Client: The target is a bacterial PqqD family protein, with the sequence MTTGTKIYEGGRGLGGAQVTVDGQPLDPRFDVRTFSPMGFEWTYEGDAPRQLALALLCDHLGDPARALALTEDFMRRVVAELDNAWMLTSEEIEAALPR

The starting nanobody, numbered sequentially along its chain, is QVQLVESGGALVQPGGSLRLSCAASGFTVRDHVMRWYRQAPGKEREWVAGMLKRGDITSYEDSVKGRFTISRDDARNTVYLQMNSLKPEDTAVYYCNVLIDEFYWGQGTQVTVSS

Modelled complex:
């Protein structure tokens, strides 16, 4: 693992969907925008997937305004296409952003 | 049964090129995110390149960006890593990787860049 690379992981357990960044729970960033108060989902398009997209982008970019602006596209192109168990690196998130 | 077999590692001079192959069985490569990692002597295994299921979203660790290219051949169920402008720092065992229900790894293929 290179310096500066973050690892995001998601999976499903008995307690429901769980998402981590470098082993720690990912902040859903309800302070920025609440799309789904019930938390994160993936593999389809919807408000819970939008919440995950926002959270990933906020953590990766460190810029909530930019993260909000990119949320819909990232949800459709990345979050909706994730497998039930998934991993993304910070470089993979960056590569999915528009140029 | 999921299996990954890397090949193509060799001894090359600095500035040279290699293409690594990862033959997959037990799953279809286009249906999963495929990745390459490498492990240099005395160091932890580190991510090198990834390809999302779309195939058009590829990403690379900073030190290899512009020099390495990940690709796949869906008909042969095989993933490739084209490595150009090789440097001594690229010397490592290279591993192909997939996450399905758990992480699967191949045995690795040795790349050595030395004059």
């Amino acid at each position: 693992m290179t310096t500066g690379t973050k690892i995001y992981e998601g999976g499903r357990g008995l307690g429901g969907a769980q998402v981590t960044v470098d082993g720690q729970p990912l902040d859903p960033r309800f302070d920025v925008r609440t799309f789904s108060p019930m938390g994160f989902e993936w593999t389809y398009e919807g408000d819970a997937p939008r919440q995950l997209a926002l959270a990933l982008l906020c953590d990766h970019l460190g810029d909530p305004a930019r993260a909000l602006a990119l949320t819909e596209d990232f949800m459709r192109r990345v979050v909706a296409e994730l497998d039930n168990a998934w991993m993304l690196t910070s470089e993979e998130i960056e590569a999915a952003l528009p140029r | 049964q999921v299996q990954l077999v890397e090949s193509g590692g060799a001894l090359v001079q600095p500035g040279g090129s290699l293409r690594l192959s990862c033959a997959a069985s037990g799953f279809t490569v286009r249906d999963h995110v495929m990745r390459w990692y490498r492990q240099a002597p005395g160091k932890e295994r580190e991510w090198v390149a990834g390809m999302l299921k779309r195939g058009d979203i590829t990403s690379y660790e900073d030190s290899v960006k512009g020099r390495f290219t990940i690709s796949r051949d869906d008909a042969r169920n095989t993933v490739y890593l084209q490595m150009n402008s090789l440097k001594p720092e690229d010397t490592a065992v290279y591993y192909c990787n997939v996450l399905i229900d758990e992480f699967y790894w191949g045995q690795g293929t040795q790349v050595t860049v030395s004059s």

Consultant: All structures and outcomes here are computed by a model and remain unverified by measurement.

Client: What does V33T do? The binder's Val33, in CDR1, grazes the target's Glu92.

Consultant: It is predicted to boost binding and becomes the current lead. Thr33 also just brushes Glu92, while the binder's Leu99 gains packing on target Met87. A polar side chain may suit this charged neighborhood.

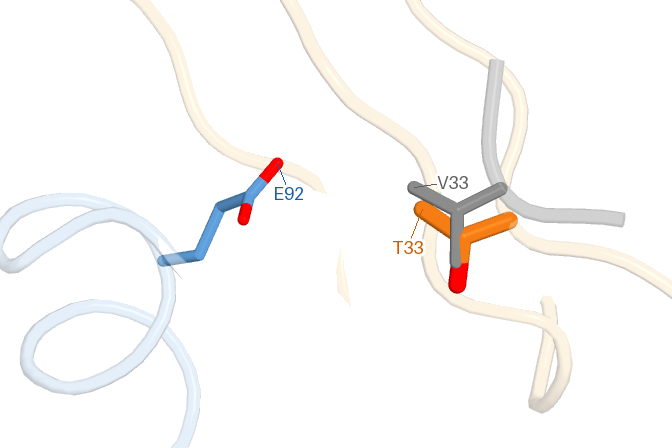
V33T beside Glu92, with the old side chain gray, the new one orange and target residues blue. Each close-up shows one of several predicted models, with close polar atoms joined by dashes; a bond that most other predictions lack is treated as absent in the text.

Client: And D31H/R35M in CDR1? Asp31 skims target Asp83. Arg35 packs on Met87, hydrogen-bonds to its backbone and forms a salt bridge with Glu92.

Consultant: This variant is a far poorer predicted binder, with no reliable placement. Methionine cannot make arginine's polar bonds, a plausible cause, though His31 may contribute.

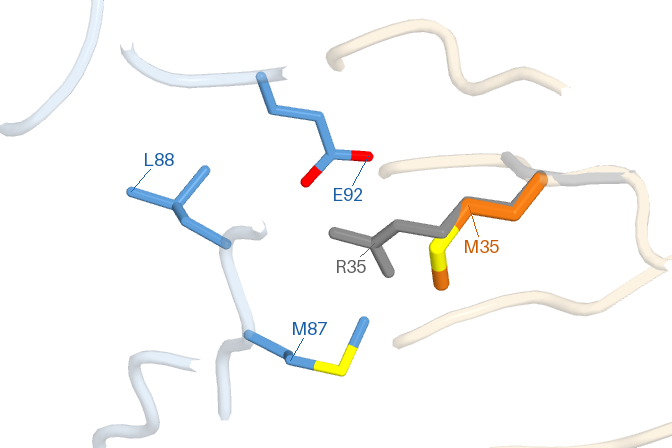
R35M laid onto the earlier pose, with Met87, Leu88 and Glu92.

Client: Leu99, in CDR3, rests against target Ala85, Trp86 and Met87. What about L99T?

Consultant: Predicted binding diminishes. Thr99 keeps only Ala85, and the binder's Leu52 loses packing on Glu92, although its Ile100 gains a backbone hydrogen bond with Ala85. Threonine seems too short to cover this nonpolar patch.

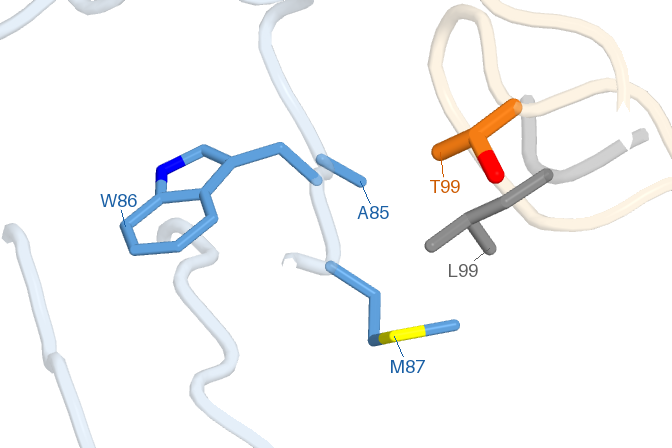
L99T with Ala85, Trp86 and Met87.

Client: How does G50R/F103E fare? Gly50, in CDR2, hardly meets target Glu92, and Phe103, in CDR3, lies against Met87.

Consultant: It is predicted to diminish binding sharply, and no dependable pose emerges. Arginine may not fit in glycine's space, or glutamate may suit Met87 badly.

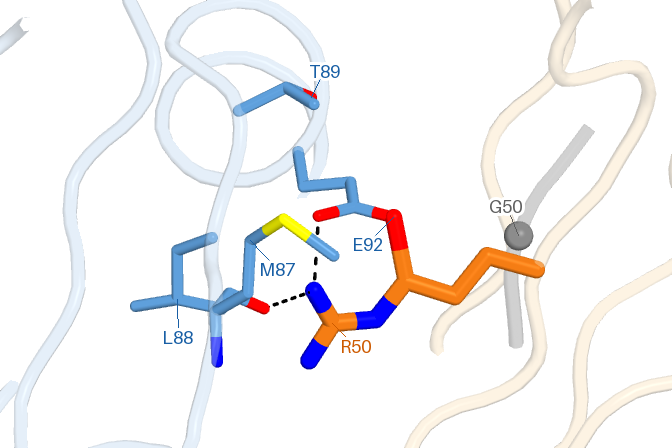
G50R with Met87, Leu88, Thr89 and Glu92.

Client: What if that Phe103, against target Met87, is changed alone, as F103H?

Consultant: That gives a better predicted binder, which becomes the current lead. His103 only grazes Met87, so the contacts do not explain the gain.

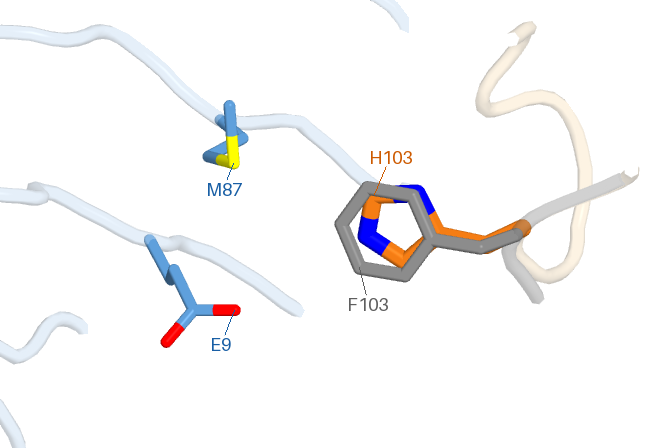
F103H with Glu9 and Met87.

Client: What about R35Y, replacing the arginine that holds target Met87 and Glu92?

Consultant: Predicted binding is greatly diminished. Tyr35 keeps the packing and backbone hydrogen bond with Met87, and the binder's Arg54 gains contact with Glu81, but the Glu92 salt bridge disappears. That points to the positive charge as important.

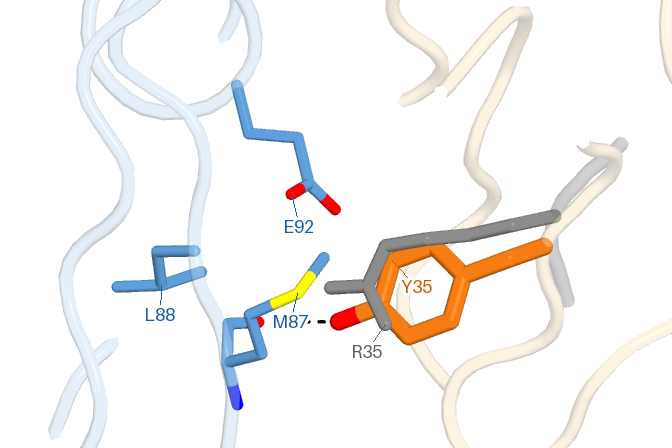
R35Y with Met87, Leu88 and Glu92.

Client: Ser59, in CDR2, sits against Glu91 and Glu92 on a target helix. What does S59N do?

Consultant: It makes a much poorer predicted binder that the model cannot place with confidence. Asparagine is polar too, so its extra size may be the difficulty.

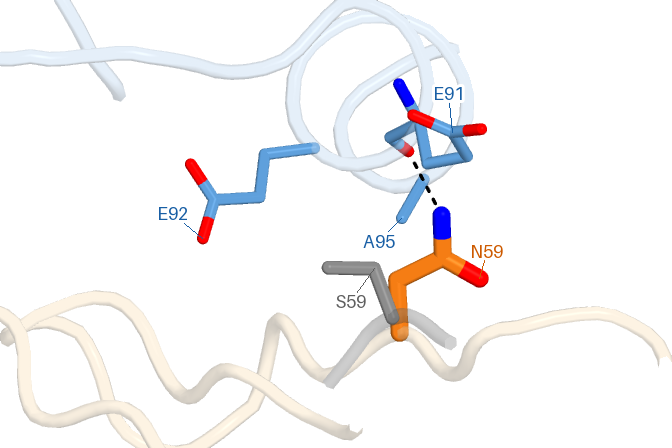
S59N with Glu91, Glu92 and Ala95.

Client: And L52W? Leu52, in CDR2, lightly touches target Leu88 and Glu92.

Consultant: The replacement is predicted to diminish binding. Trp52 packs on Val78, Leu88 and Ala96, but the binder's His32 loses its hydrogen bond to Asp83, and its Lys53 stops packing on Glu81. The large ring may displace its neighbors.

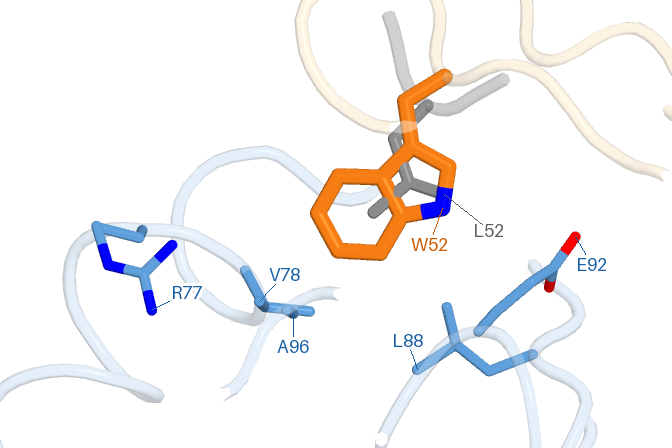
L52W with Arg77, Val78, Leu88, Glu92 and Ala96.

Client: What of L52M/L99D? Leu52 brushes target Leu88 and Glu92, while Leu99 covers Ala85, Trp86 and Met87.

Consultant: Together they are predicted to diminish binding severely. Met52 packs on Val78 and Glu92, but Asp99 only skims its patch and Asp83. The binder's Lys53 switches its salt bridge from Asp83 to Glu81. A carboxylate on a nonpolar patch near Asp83 is a likely problem, though Met52 may share responsibility.

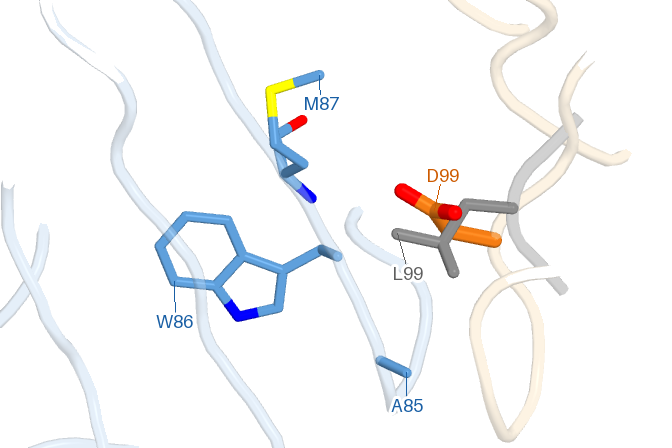
L99D with Ala85, Trp86 and Met87.

Client: How about S59V, at the serine against target Glu91 and Glu92?

Consultant: This is a poorer predicted binder. Val59 keeps both contacts, but the binder's framework Trp47 trades Glu92 for Thr5. Its His103 gains a hydrogen bond to Glu9, while the His32 bond to Asp83 and Lys53 packing on Glu81 go. Added bulk may shift the whole binder.

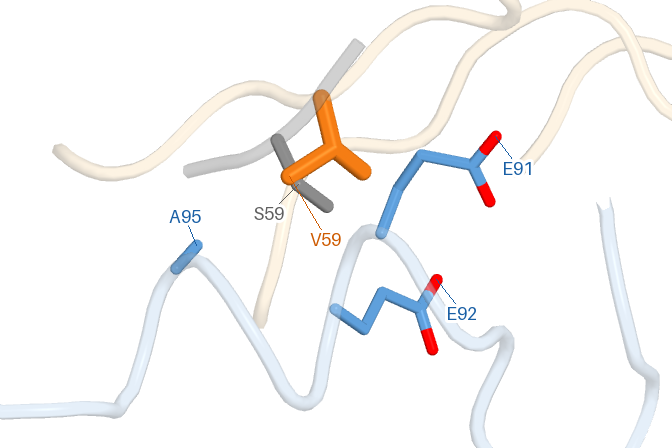
S59V with Glu91, Glu92 and Ala95.

Client: His32, in CDR1, hydrogen-bonds to target Asp83. What happens with H32W?

Consultant: Predicted binding is about the same, so the current lead stays. Trp32 packs on Asp83 instead, suggesting that the hydrogen bond is dispensable.

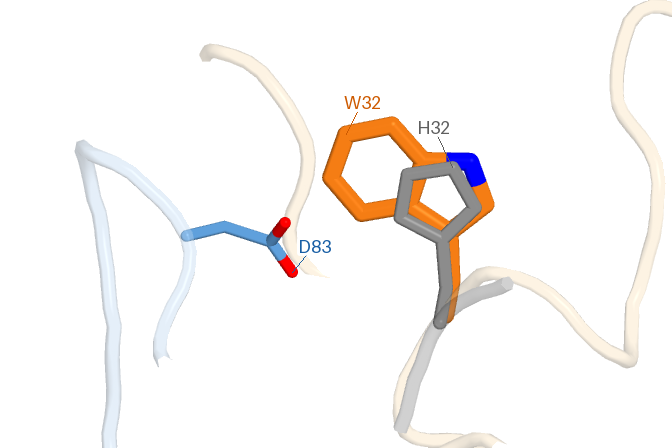
H32W with Asp83.

Client: And T33N/G55S? Thr33 grazes target Glu92, and Gly55, in CDR2, has no lasting contact.

Consultant: The pair is predicted to boost binding and becomes the current lead. Asn33 brushes Met87 and Leu88, Ser55 has no stable contact either, and the binder's His32 loses its bond to Asp83. These contacts offer no clear reason, and neither replacement can be credited alone.

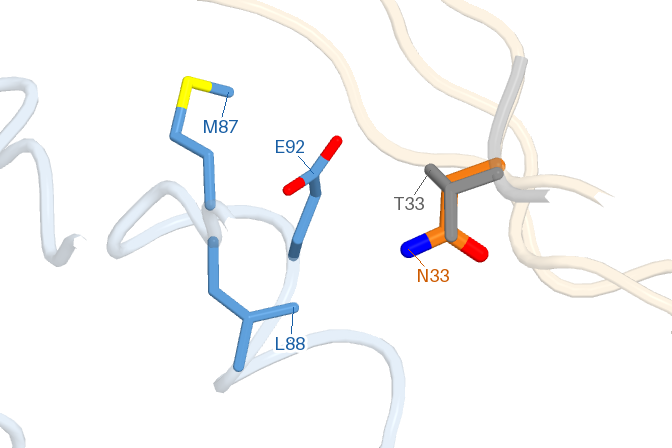
T33N with Met87, Leu88 and Glu92.

Client: What about N33T/S59I? Asn33 skims target Met87 and Leu88, and Ser59 meets Glu91 and Glu92.

Consultant: The variant is a far poorer predicted binder, without a trustworthy pose. Thr33 is tolerated in earlier leads, so suspicion falls on Ile59, another enlargement of the serine.

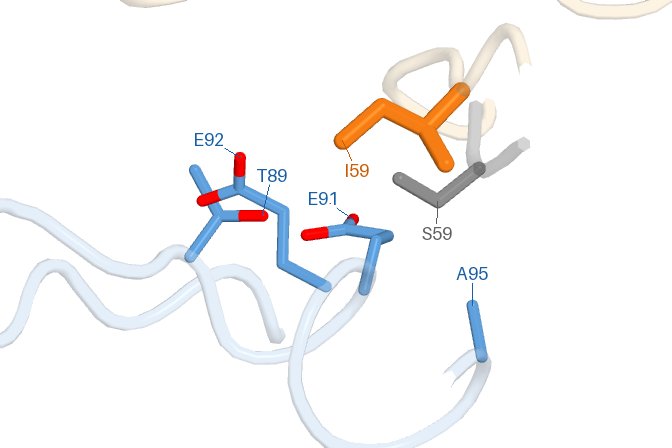
S59I with Thr89, Glu91, Glu92 and Ala95.

Client: Ile57, in CDR2, lies on the target's helical Ala95 and Ala96. What does I57T do?

Consultant: It leaves predicted binding essentially unchanged and is not carried forward. Thr57 retains Ala95 alone, so the Ala96 contact appears to matter little.

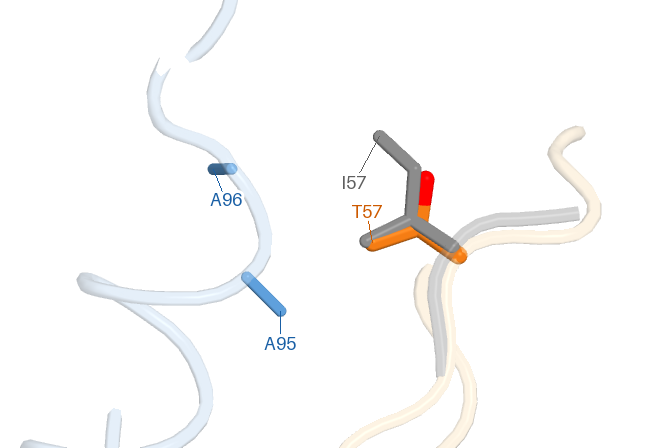
I57T with Ala95 and Ala96.

Client: And R35W/I57Y? Arg35 engages target Met87 and Glu92, while Ile57 covers Ala95 and Ala96.

Consultant: Predicted binding diminishes steeply, with no convincing pose. Tryptophan cannot form the salt bridge, which fits the other Arg35 replacements, although bulky Tyr57 could also interfere.

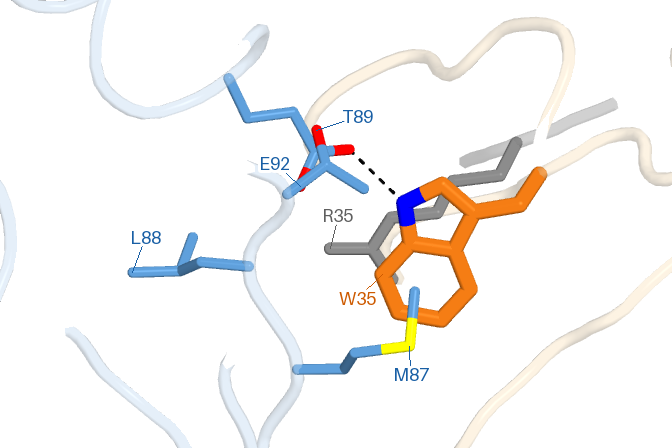
R35W with Met87, Leu88, Thr89 and Glu92.

Client: What about K53M/L99F? Lys53, in CDR2, packs on target Glu81, hydrogen-bonds to its backbone and pairs with Asp83. Leu99 rests on Ala85, Trp86 and Met87.

Consultant: This is a much poorer predicted binder, and its placement is uncertain. Methionine gives up the charge that complements this acidic spot, and phenylalanine may overfill leucine's space. Either could be responsible.

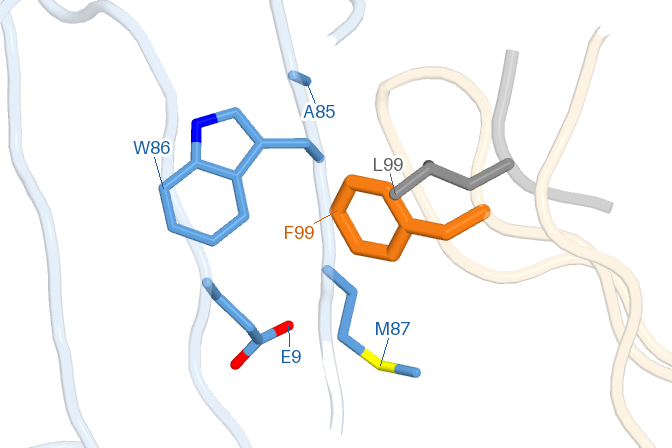
L99F with Glu9, Ala85, Trp86 and Met87.

Client: How does N33Q/G50R do? Asn33 lightly meets target Met87 and Leu88, and Gly50 grazes Glu92.

Consultant: It is predicted to diminish binding greatly, and no reliable pose results. Arg50 again offers no apparent benefit despite nearby Glu92, perhaps for lack of room, though Gln33 may contribute.

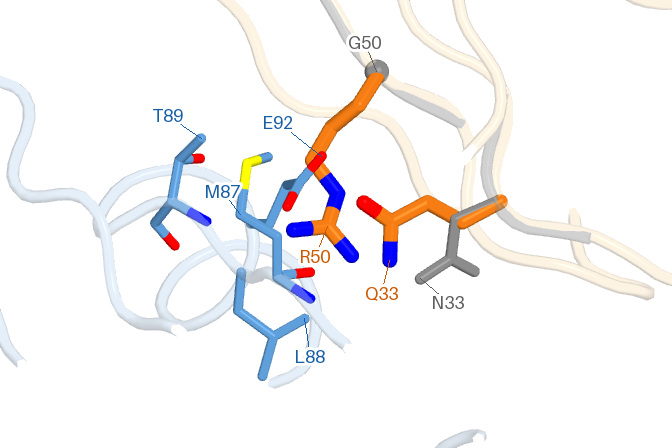
G50R and N33Q laid onto the earlier pose, with Met87, Leu88, Thr89 and Glu92.

Client: And L99P, at the leucine covering target Ala85, Trp86 and Met87?

Consultant: The result is a far poorer predicted binder with no settled pose. Proline lacks leucine's reach and may also distort the start of CDR3.

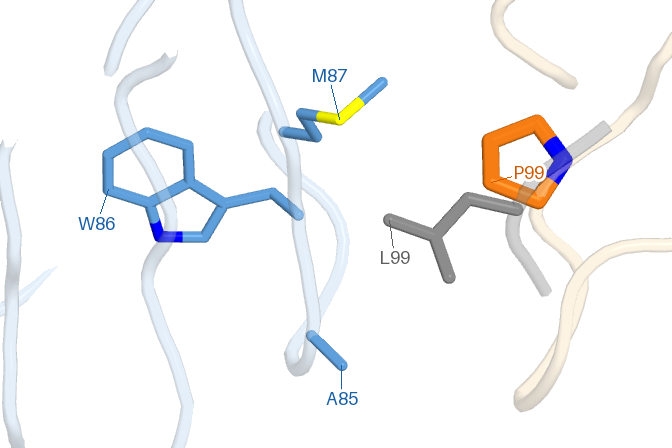
L99P with Ala85, Trp86 and Met87.

Client: What does G50L do to the glycine that skims target Glu92?

Consultant: On its own it is predicted to diminish binding sharply, leaving no credible placement. With both arginine variants also faring badly, there seems to be little room for a large side chain here, whatever its charge.

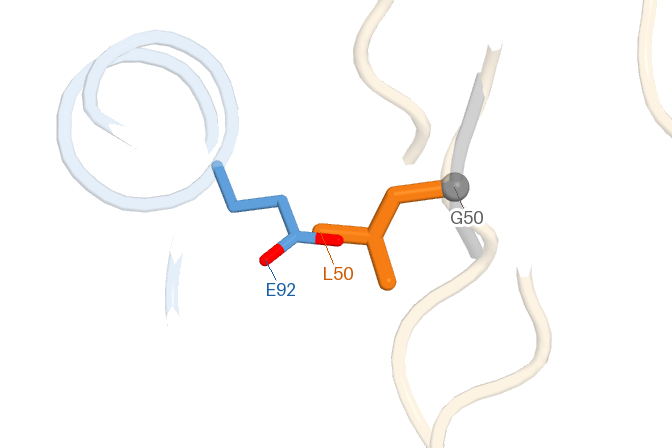
G50L laid onto the earlier pose, with Glu92.

Client: Which design is best overall?

Consultant: The current lead, carrying V33N/G55S/F103H, is a far better predicted binder than the start, with moderate confidence in its modelled interface. Its sequence is QVQLVESGGALVQPGGSLRLSCAASGFTVRDHNMRWYRQAPGKEREWVAGMLKRSDITSYEDSVKGRFTISRDDARNTVYLQMNSLKPEDTAVYYCNVLIDEHYWGQGTQVTVSS

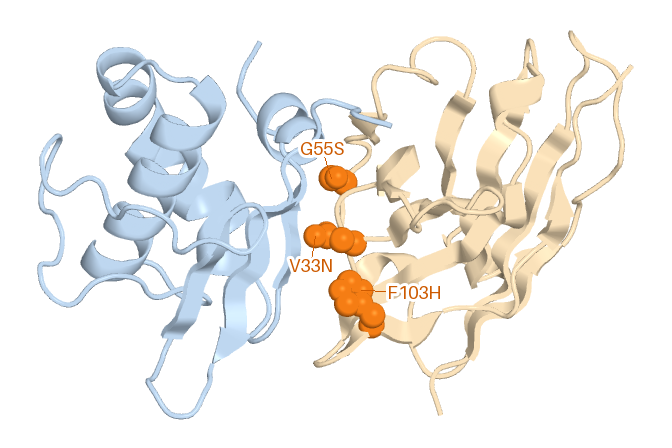
The final complex, target pale blue and binder pale orange, with side chains that differ from the start as orange spheres.

Client: What does this target want from a binder?

Consultant: The predictions favor positive charges facing its acidic residues, with well-fitted nonpolar packing alongside. On the binder, Arg35 pairs with target Glu92 and holds the Met87 backbone, while Leu99 covers Ala85, Trp86 and Met87. Lys53 engages Glu81 and Asp83, though its value is never isolated. Trp47, unchanged throughout, lies on Thr89, Glu91 and Glu92.

They also favor keeping Gly50 and Ser59 small and Leu52 moderate in size, with a modest polar residue at binder position 33 and histidine over phenylalanine at 103. Positions 32 and 57 tolerate some change. The things to avoid are losing the charge at 35, enlarging 50 or 59, a bulky ring at 52, and shorter or charged side chains at 99.